# Fitting a nanobody to an AraC effector-binding domain

This site asks one binder to handle several kinds of chemistry at once: acidic loops, a cluster of aromatic side chains, and a helix that carries arginines near a glycine. Covering its nonpolar surface risks cutting nearby charges off from water without giving them a partner. The target is an AraC effector-binding domain-containing protein from the Terrabacteria group. All structures and outcomes here come from computation, and none from experiment.

Target sequence: MQKPEILLLDDIQLVGREYRTTLDNDQYFQDIPRFYNDFGANEHYLHIPNRAKPDLAYGVACHFADDESFSFLIGEEVSSVDPEPVEGLVPFVVPGGKYAMFKVGPLDEAQDVRRYIYGTWLPHSHYERREGPDFEVTDVCHNYFSSGVHVIIYIPLQ

Starting nanobody: QVQLVESGGGLVQAGGSLRLSCAASGIINSIITMGWYRQAPGKERELVAGIFTDDGETYYADSVKGRFTISRDNAKNTVYLQMNSLKPEDTAVYYCAALLGYYGPREYWGQGTQVTVSS

Co-folded model of the target and the binder:
Amino acid sequence: MQKPEILLLDDIQLVGREYRTTLDNDQYFQDIPRFYNDFGANEHYLHIPNRAKPDLAYGVACHFADDESFSFLIGEEVSSVDPEPVEGLVPFVVPGGKYAMFKVGPLDEAQDVRRYIYGTWLPHSHYERREGPDFEVTDVCHNYFSSGVHVIIYIPLQ
Amino acid sequence: QVQLVESGGGLVQAGGSLRLSCAASGIINSIITMGWYRQAPGKERELVAGIFTDDGETYYADSVKGRFTISRDNAKNTVYLQMNSLKPEDTAVYYCAALLGYYGPREYWGQGTQVTVSS
């Protein structure tokens, strides 16, 4: 596994579709791929106004509840949020701050990278995870990332 | 939500041994790691040992390798830390921690148990 790059990010304004799932019985492993398929196949991204980086999809785990249910928001960065709501879409701000960035290849490698992050890298680092969402960014049409990079995982740090 | 209950701390002479226990209860099916951290007065909290719940792979801080052993009883959702050859520098509050999920993981912590190693 490669070492992460440490970055300072500005706030990222997203608009996206909020899906609900749960950590219980690892249901999220089945649900999150289905959410991405829904977002793409039903073309929900076309309804996002003011898309700043089209086809750069953000996946954000957020809104955790005590029963271990949580939201997975799939959306894109926008240059501005329209005052009128679009049905089925919500704004979300990824907070600025320090992040560790992990580059990921094919889909199966993403699971290995997350195991490495939380079981190996973070516990042995001098960093602590900051309160806030971690997120992943997928280059759907290969317009933005270097060859061989499909997904980038961002982990908030203190 | 998950509750963690530590036990087994206490006072021991240098060279001695202690065994810590941490029992997890609640919504525990998605715990991916359980482990032990420690914090001495005036120092940052540091990793001691951890274990993956899926395959039992373990990891340790360099300072405790060869002296401490983490293990898990899957049937009771309990992890243990066997601490041998204890040194005064091992004196700290030991915290059990559980990490749930691979997306924005939820962290749960016990209230801690004091380990004091006298010379």
């Amino acid at each position: 596994m490669q070492k992460p790059e440490i970055l300072l990010l500005d706030d990222i304004q997203l608009v996206g579709r909020e899906y609900r799932t749960t950590l219980d019985n690892d249901q999220y492993f089945q649900d999150i791929p289905r959410f991405y398929n829904d977002f793409g196949a039903n073309e929900h991204y076309l309804h996002i106004p003011n898309r700043a980086k089209p086809d750069l999809a953000y996946g954000v785990a957020c809104h955790f509840a005590d029963d271990e249910s949580f939201s997975f928001l799939i959306g894109e960065e926008v240059s501005s949020v329209d005052p009128e709501p679009v049905e089925g879409l919500v704004p979300f701000v990824v907070p600025g701050g320090k992040y560790a960035m992990f580059k990921v290849g094919p889909l199966d490698e993403a699971q290995d990278v997350r195991r490495y992050i939380y079981g190996t890298w973070l516990p042995h680092s001098h960093y602590e995870r900051r309160e806030g969402p971690d997120f992943e960014v997928t280059d759907v049409c290969h317009n933005y990332f270097s060859s061989g990079v499909h997904v980038i995982i961002y982990i908030p740090l203190q | 939500q998950v509750q963690l209950v530590e036990s087994g701390g206490g006072l021991v002479q240098a060279g001695g041994s202690l065994r810590l226990s941490c029992a997890a209860s609640g919504i525990i099916n998605s715990i991916i790691t359980m482990g032990w951290y420690r914090q001495a007065p005036g120092k940052e909290r540091e990793l001691v040992a951890g274990i993956f719940t899926d395959d039992g792979e373990t990891y340790y801080a360099d300072s405790v390798k060869g002296r401490f052993t983490i293990s898990r009883d899957n049937a009771k959702n309990t992890v243990y830390l066997q601490m041998n050859s204890l040194k005064p520098e091992d004196t700290a509050v030991y915290y059990c921690a559980a990490l749930l999920g691979y997306y924005g993981p939820r962290e749960y912590w016990g209230q801690g148990t004091q380990v004091t190693v006298s010379s």

Numbering is sequential along each chain and follows no antibody scheme. Mutations are always in the binder, and each candidate is built from the incumbent, the best design so far.

## Ser30 to Tyr, Tyr103 to Val, Pro105 to Val

Ser30 in CDR1 hydrogen-bonds to target Leu23 and Asp26. In CDR3, Tyr103 lies against target Tyr28, Ile32, Phe72 and Arg114, and Pro105 against target Tyr118. Together, the mutations are predicted to render the binder far less potent. No reliable pose emerges, so contacts cannot tell us which is responsible.

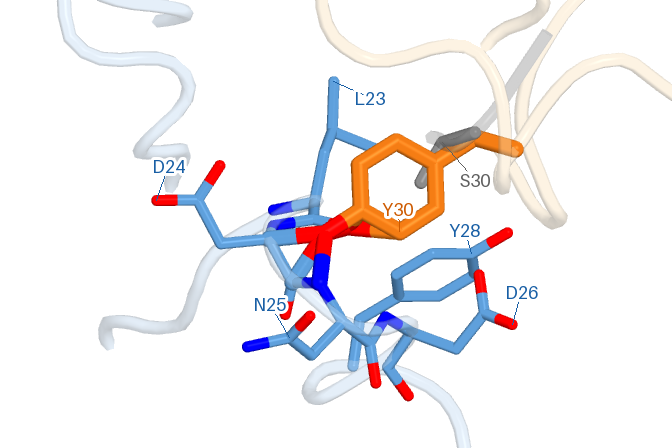
Ser30 to Tyr near target Leu23 and Asp26, with the old side chain gray, the new one orange and target residues blue. Throughout, dashed lines are the polar contacts of just the one model drawn; the text follows the consensus of the predictions, so the two can differ.

## Ile27 to Gln, Phe52 to Tyr, Leu99 to Lys

Ile27 in CDR1 touches target Asp24, Asp67 and Glu68. Phe52 in CDR2 covers target Arg115 and Gly119, while Leu99 in CDR3 meets target Tyr118. Scored against the incumbent, the candidate has better predicted binding, and all three mutations carry forward.

Gln27 hydrogen-bonds to the backbone of target Asp67, and Lys99 keeps the Tyr118 contact. Tyr52 preserves the ring packing and adds hydrogen bonds to target Thr120 and the Arg115 backbone. These polar partners plausibly help, though the comparison cannot divide the credit.

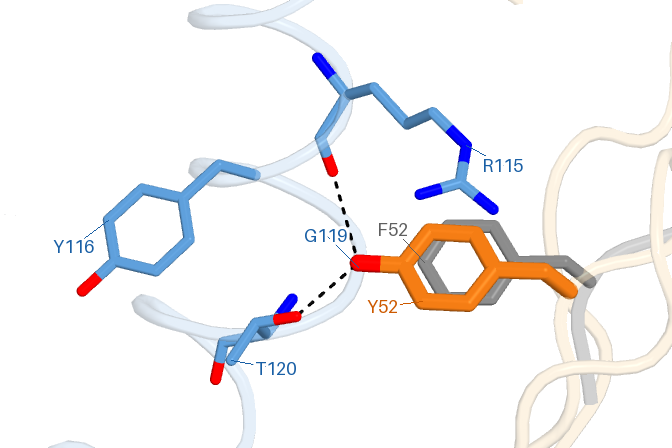
Phe52 to Tyr beside target Arg115, Gly119 and Thr120.

## Glu57 to Thr

Glu57 in CDR2 forms a salt bridge with target Arg115. Placed in the incumbent, threonine seems inconsequential for predicted binding, and Glu57 stays. Thr57 only grazes the arginine. The bridge may be dispensable because binder Asp54 and Asp55 already pair with that charge.

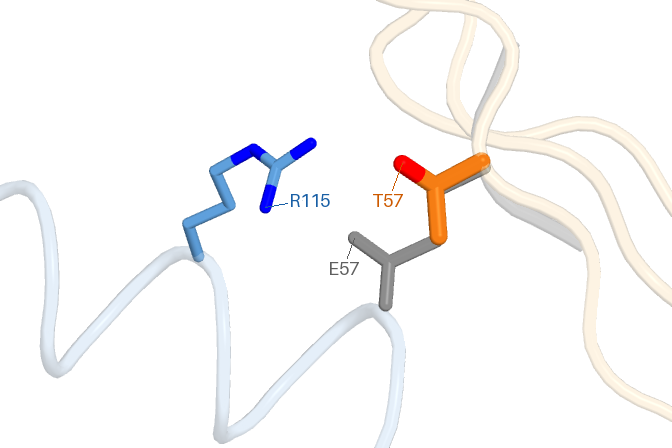
Glu57 to Thr beside target Arg115.

## Ser30 to His

Ser30 now hydrogen-bonds to the target backbone at Leu23, Asn25 and Asp26. With histidine in place, the binder is predicted to underperform the incumbent badly. There is no dependable pose, but a ring probably needs more room than a position so close to the backbone allows.

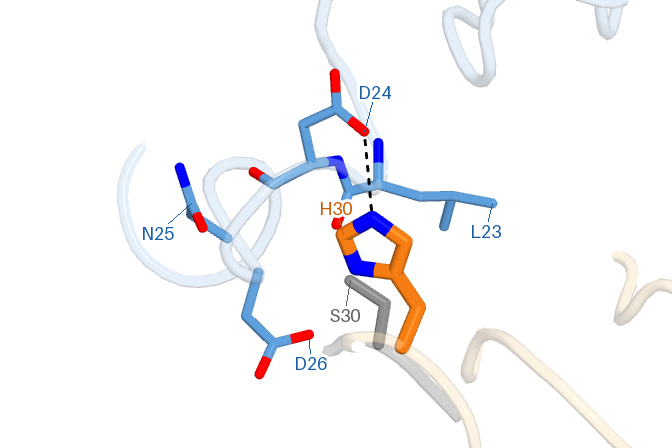
Ser30 to His by target Leu23 through Asp26.

## Thr33 to Val

Thr33 in CDR1 makes only glancing contact with target Gly119. According to the prediction, the valine variant binds better, and it becomes the incumbent.

Val33 rests against Gly119, and binder Tyr103 gains contact with target Phe70. Valine keeps threonine's branched shape while trading a hydroxyl for a methyl, which likely suits the bare patch a glycine leaves on a helix.

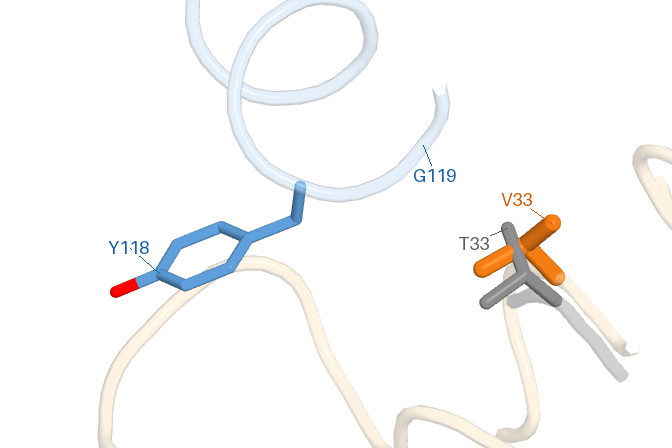
Thr33 to Val beside target Tyr118 and Gly119.

## Asp55 to Leu

Asp55 in CDR2 is salt-bridged to target Arg115. Leucine renders the binder far less potent in the prediction, with no trustworthy pose. Putting hydrocarbon where the arginine had a counterion is a likely cost. Compare Glu57: acids contacting the same arginine need not be equally replaceable.

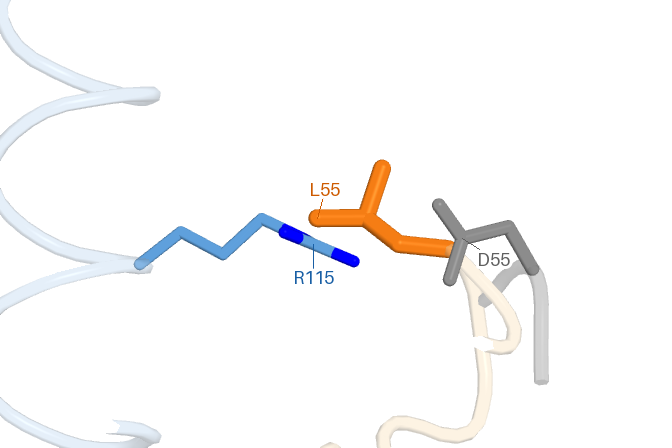
Asp55 to Leu near target Arg115, overlaid on the incumbent's pose.

## Gln27 to Lys, Tyr52 to Trp, Tyr103 to Glu

Gln27 hydrogen-bonds to target Asp67, and Tyr52 to target Arg115 and Thr120. Tyr103 sits in the target's aromatic cluster, here also bonding to its Glu136. Against the incumbent, this candidate's computed binding is far worse. Its placement is uncertain. Burying a carboxylate at 103 is a reasonable suspect, but the other mutations may contribute.

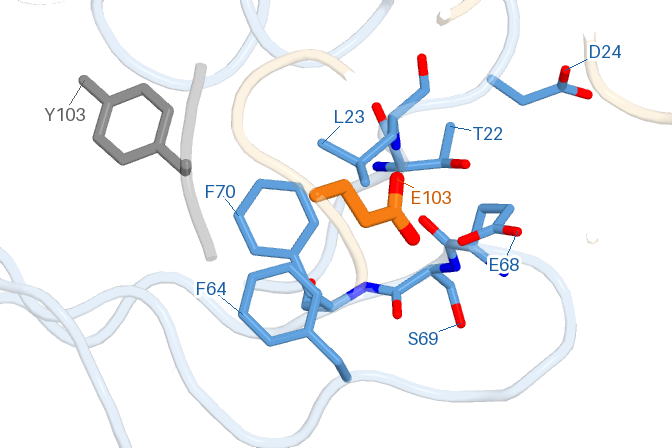
Tyr103 to Glu near target Leu23, Phe64 and Phe70, overlaid on the incumbent's pose.

## Gly104 to Trp

Gly104 in CDR3 hydrogen-bonds through its backbone to target Asp134. Tryptophan here seems strongly unfavorable to modelled binding.

The bond survives, and the indole reaches target Phe64, Arg129 and Glu131 through Pro133. However, binder Gln27 loses its bond to target Asp67, and Ser30 its bonds to target Asp26. Accommodating the ring may shift the binder enough to loosen CDR1, so look beyond the mutated residue when judging new contacts.

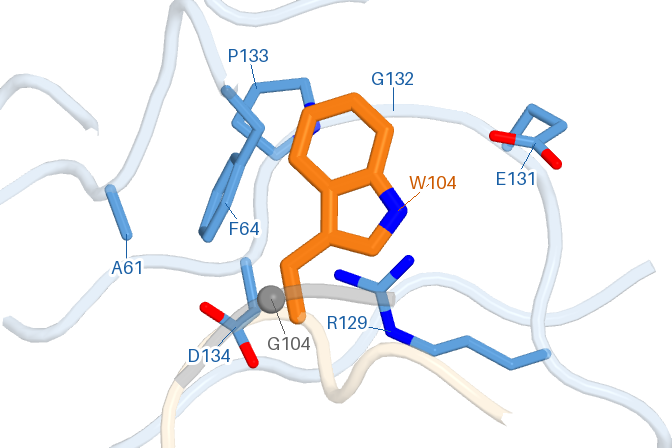
Gly104 to Trp among target Phe64, Arg129, Glu131 and Asp134.

## Ser30 to Thr, Glu107 to Gln

Ser30 hydrogen-bonds to target Leu23, Asn25 and Asp26, while Glu107 in CDR3 has no persistent target contact. With both mutations in place, the binder is predicted to outperform the incumbent, and both are kept.

Thr30 trades those bonds for packing against target Leu23 and Asp24, and binder Tyr102 loses its packing with target Tyr28. Gln107 also lacks a steady partner. The added methyl may help, as may removing a negative charge when facing acidic loops, but neither effect is isolated.

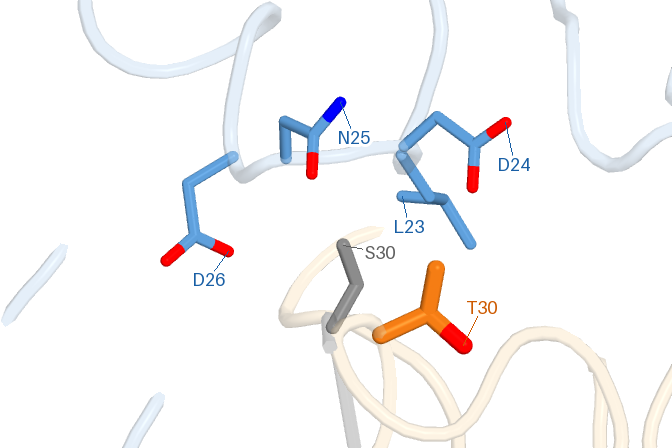
Ser30 to Thr by target Leu23 through Asp26.

## Thr30 to Glu, Asp55 to Leu

Thr30 lies against target Leu23 and Asp24, and Asp55 pairs with target Arg115. The prediction has this variant binding far worse than the incumbent, without a settled pose. Leu55 was already damaging alone, so we learn little about Glu30, although an acid beside Asp24 could be repelled.

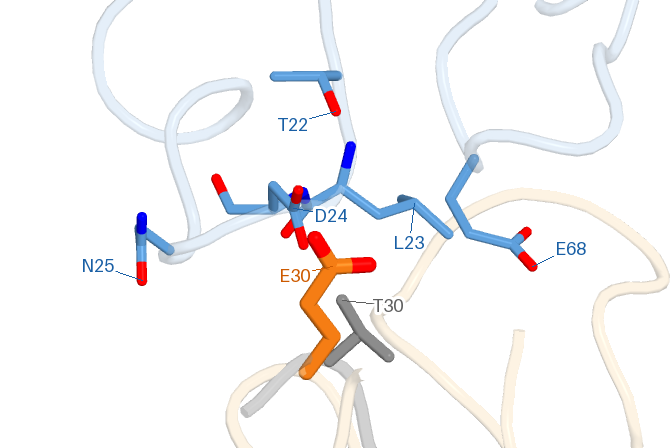
Thr30 to Glu near target Leu23, Asp24 and Glu68, overlaid on the incumbent's pose.

## Tyr103 to Glu

Tyr103 is surrounded by target Tyr28, Ile32, Ala61, Phe70, Phe72 and Arg114. Glutamate alone is predicted to render the binder far less potent. No reliable pose results. This largely nonpolar pocket presumably loses the ring that fills it and offers too little to repay dehydrating a carboxylate.

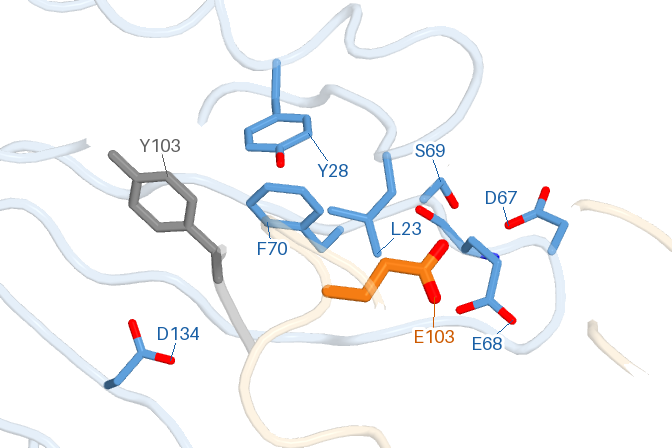
Tyr103 to Glu near target Tyr28, Glu68 and Phe70, overlaid on the incumbent's pose.

## Asp54 to Asn, Tyr103 to Gln, Tyr108 to Gly

Asp54 bridges to target Arg115, Tyr103 fills the pocket, and Tyr108 in CDR3 hydrogen-bonds to target Glu68. Compared with the incumbent, the candidate's predicted binding is judged far worse.

The binder adopts a different pose, where Asn54 just brushes target Cys141 and His142, and neither Gln103 nor Gly108 holds a contact. Removing several anchors together probably undoes the original arrangement.

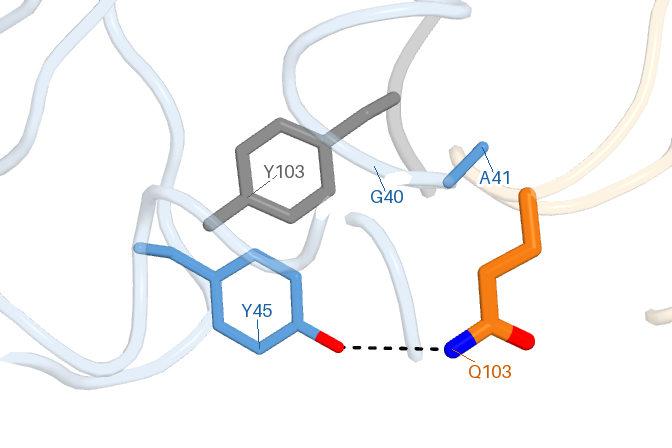
Tyr103 to Gln with target Gly40, Ala41 and Tyr45, the incumbent overlaid on the candidate's pose.

## Asn29 to Tyr, Tyr52 to Phe

Asn29 in CDR1 hydrogen-bonds to target Asn25, and Tyr52 to target Arg115 and Thr120. In the incumbent, this pair appears highly unfavorable to predicted binding.

Tyr29 scarcely reaches target Asp26. Phe52 retains the packing but loses the hydrogen bonds. Binder Val33 also slips off target Gly119, though Tyr102 regains packing with target Tyr28. Lost polar contacts at either mutated position could explain the drop.

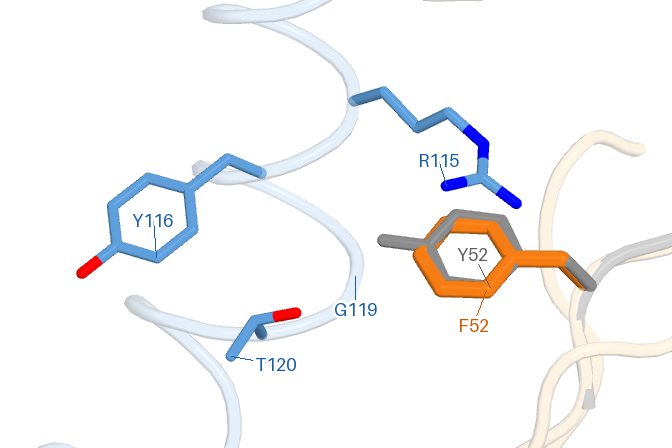
Tyr52 to Phe beside target Arg115, Gly119 and Thr120.

## Leu100 to Phe, Gly104 to Tyr

Leu100 in CDR3 leans on target Glu68, and Gly104 bonds to target Asp134. With both rings in place, the binder falls far below the incumbent in predicted binding and has no clear pose. Bulk at 104 would fit the tryptophan result, while Phe100's share is unknown.

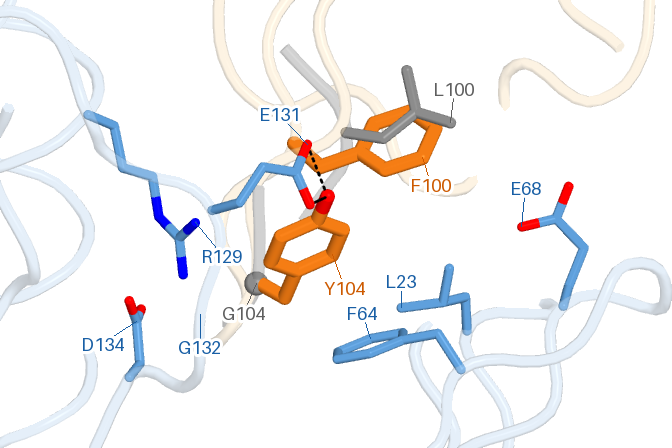
Gly104 to Tyr and Leu100 to Phe near target Phe64, Glu68 and Asp134.

## Pro105 to Val

Pro105 now contacts target Phe64 and Arg129. According to the prediction, the valine variant binds far worse than the incumbent.

Val105 touches target Arg129 and Glu131 but leaves Phe64. Packing also disappears between Val33 and target Gly119, and between Arg106 and target Glu68. Proline restricts the backbone, so it may hold CDR3 in a shape that seats the rest of the binder.

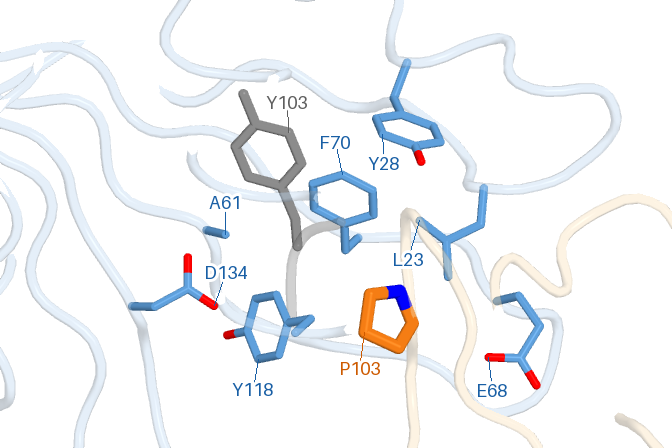
Tyr103 to Pro near target Tyr28, Ala61 and Phe70, overlaid on the incumbent's pose.

## Tyr52 to Phe, Tyr103 to Pro

This candidate comes just before Pro105 to Val and uses the same incumbent. Tyr52 hydrogen-bonds to the target helix, and Tyr103 occupies the pocket. The pair is predicted to render the binder far less potent, with no dependable pose. Proline removes the aromatic ring and may distort CDR3, though the missing hydroxyl at 52 could also matter.

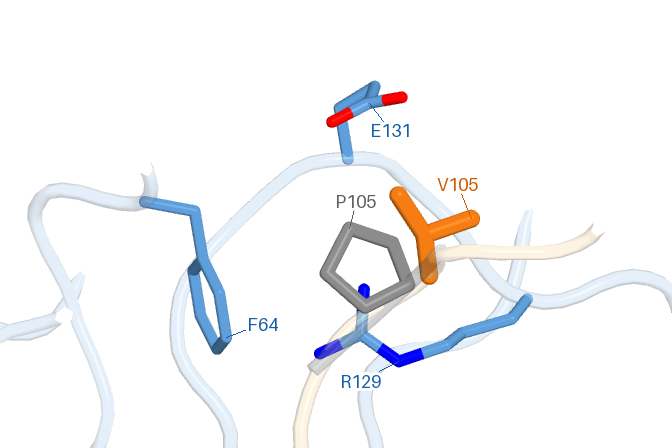
Pro105 to Val beside target Phe64, Arg129 and Glu131.

## Asn29 to Phe, Tyr52 to Trp, Gly104 to Pro

Asn29 bonds to target Asn25, Tyr52 to target Arg115 and Thr120, and Gly104 to target Asp134. Scored against the incumbent, this variant's computed binding is far worse, and its pose is unresolved. Each mutation removes a hydrogen-bonding group, including the backbone NH at 104, so any could contribute.

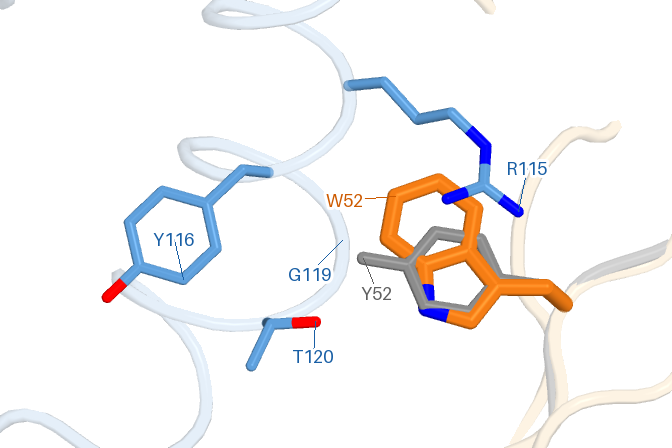
Tyr52 to Trp near target Arg115, Gly119 and Thr120, overlaid on the incumbent's pose.

## Lys99 to Leu

Lys99 rests against target Tyr118. Restoring leucine seems strongly unfavorable to predicted binding.

Leu99 still touches Tyr118. Binder Val33, Pro105 and Arg106 lose contacts with target Gly119, Phe64 and Ala65 respectively, while Gln1 gains target Asp66 and Pro105 gains Tyr118. This reversion isolates a preference for lysine in this design, but its own contacts do not explain why.

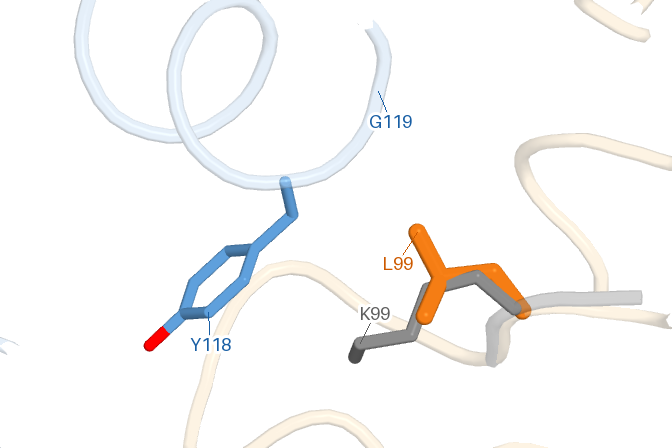
Lys99 to Leu beside target Tyr118 and Gly119.

## The resulting design and what the target favors

The best design carries Ile27 to Gln, Ser30 to Thr, Thr33 to Val, Phe52 to Tyr, Leu99 to Lys and Glu107 to Gln. Its interface is modelled with confidence, and its predicted binding is far better than the starting nanobody's.

Final sequence: QVQLVESGGGLVQAGGSLRLSCAASGQINTIIVMGWYRQAPGKERELVAGIYTDDGETYYADSVKGRFTISRDNAKNTVYLQMNSLKPEDTAVYYCAAKLGYYGPRQYWGQGTQVTVSS

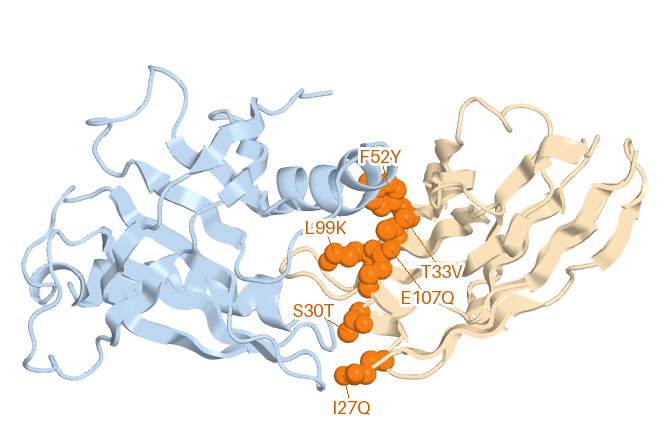
The final complex, with the target pale blue, the binder pale orange and mutated side chains as orange spheres.

The predictions favor a CDR3 with Tyr103 in the target's aromatic pocket, a small Gly104, a constrained Pro105, and lysine over leucine at 99. Along the target helix, they favor nonpolar Val33 against Gly119 and acidic Asp55 against Arg115, while binder Glu57 can give way to threonine. Hydrogen-bonding Tyr52 and Gln27, and neutral Gln107, have support only in combinations. Binder position 30 appears to suit a small serine or threonine.

The predictions disfavor a charge in place of the ring at 103, bulk at 30 or 104, and a hydrophobic replacement at 55. Be wary, too, of extra packing in one loop that costs hydrogen bonds in another.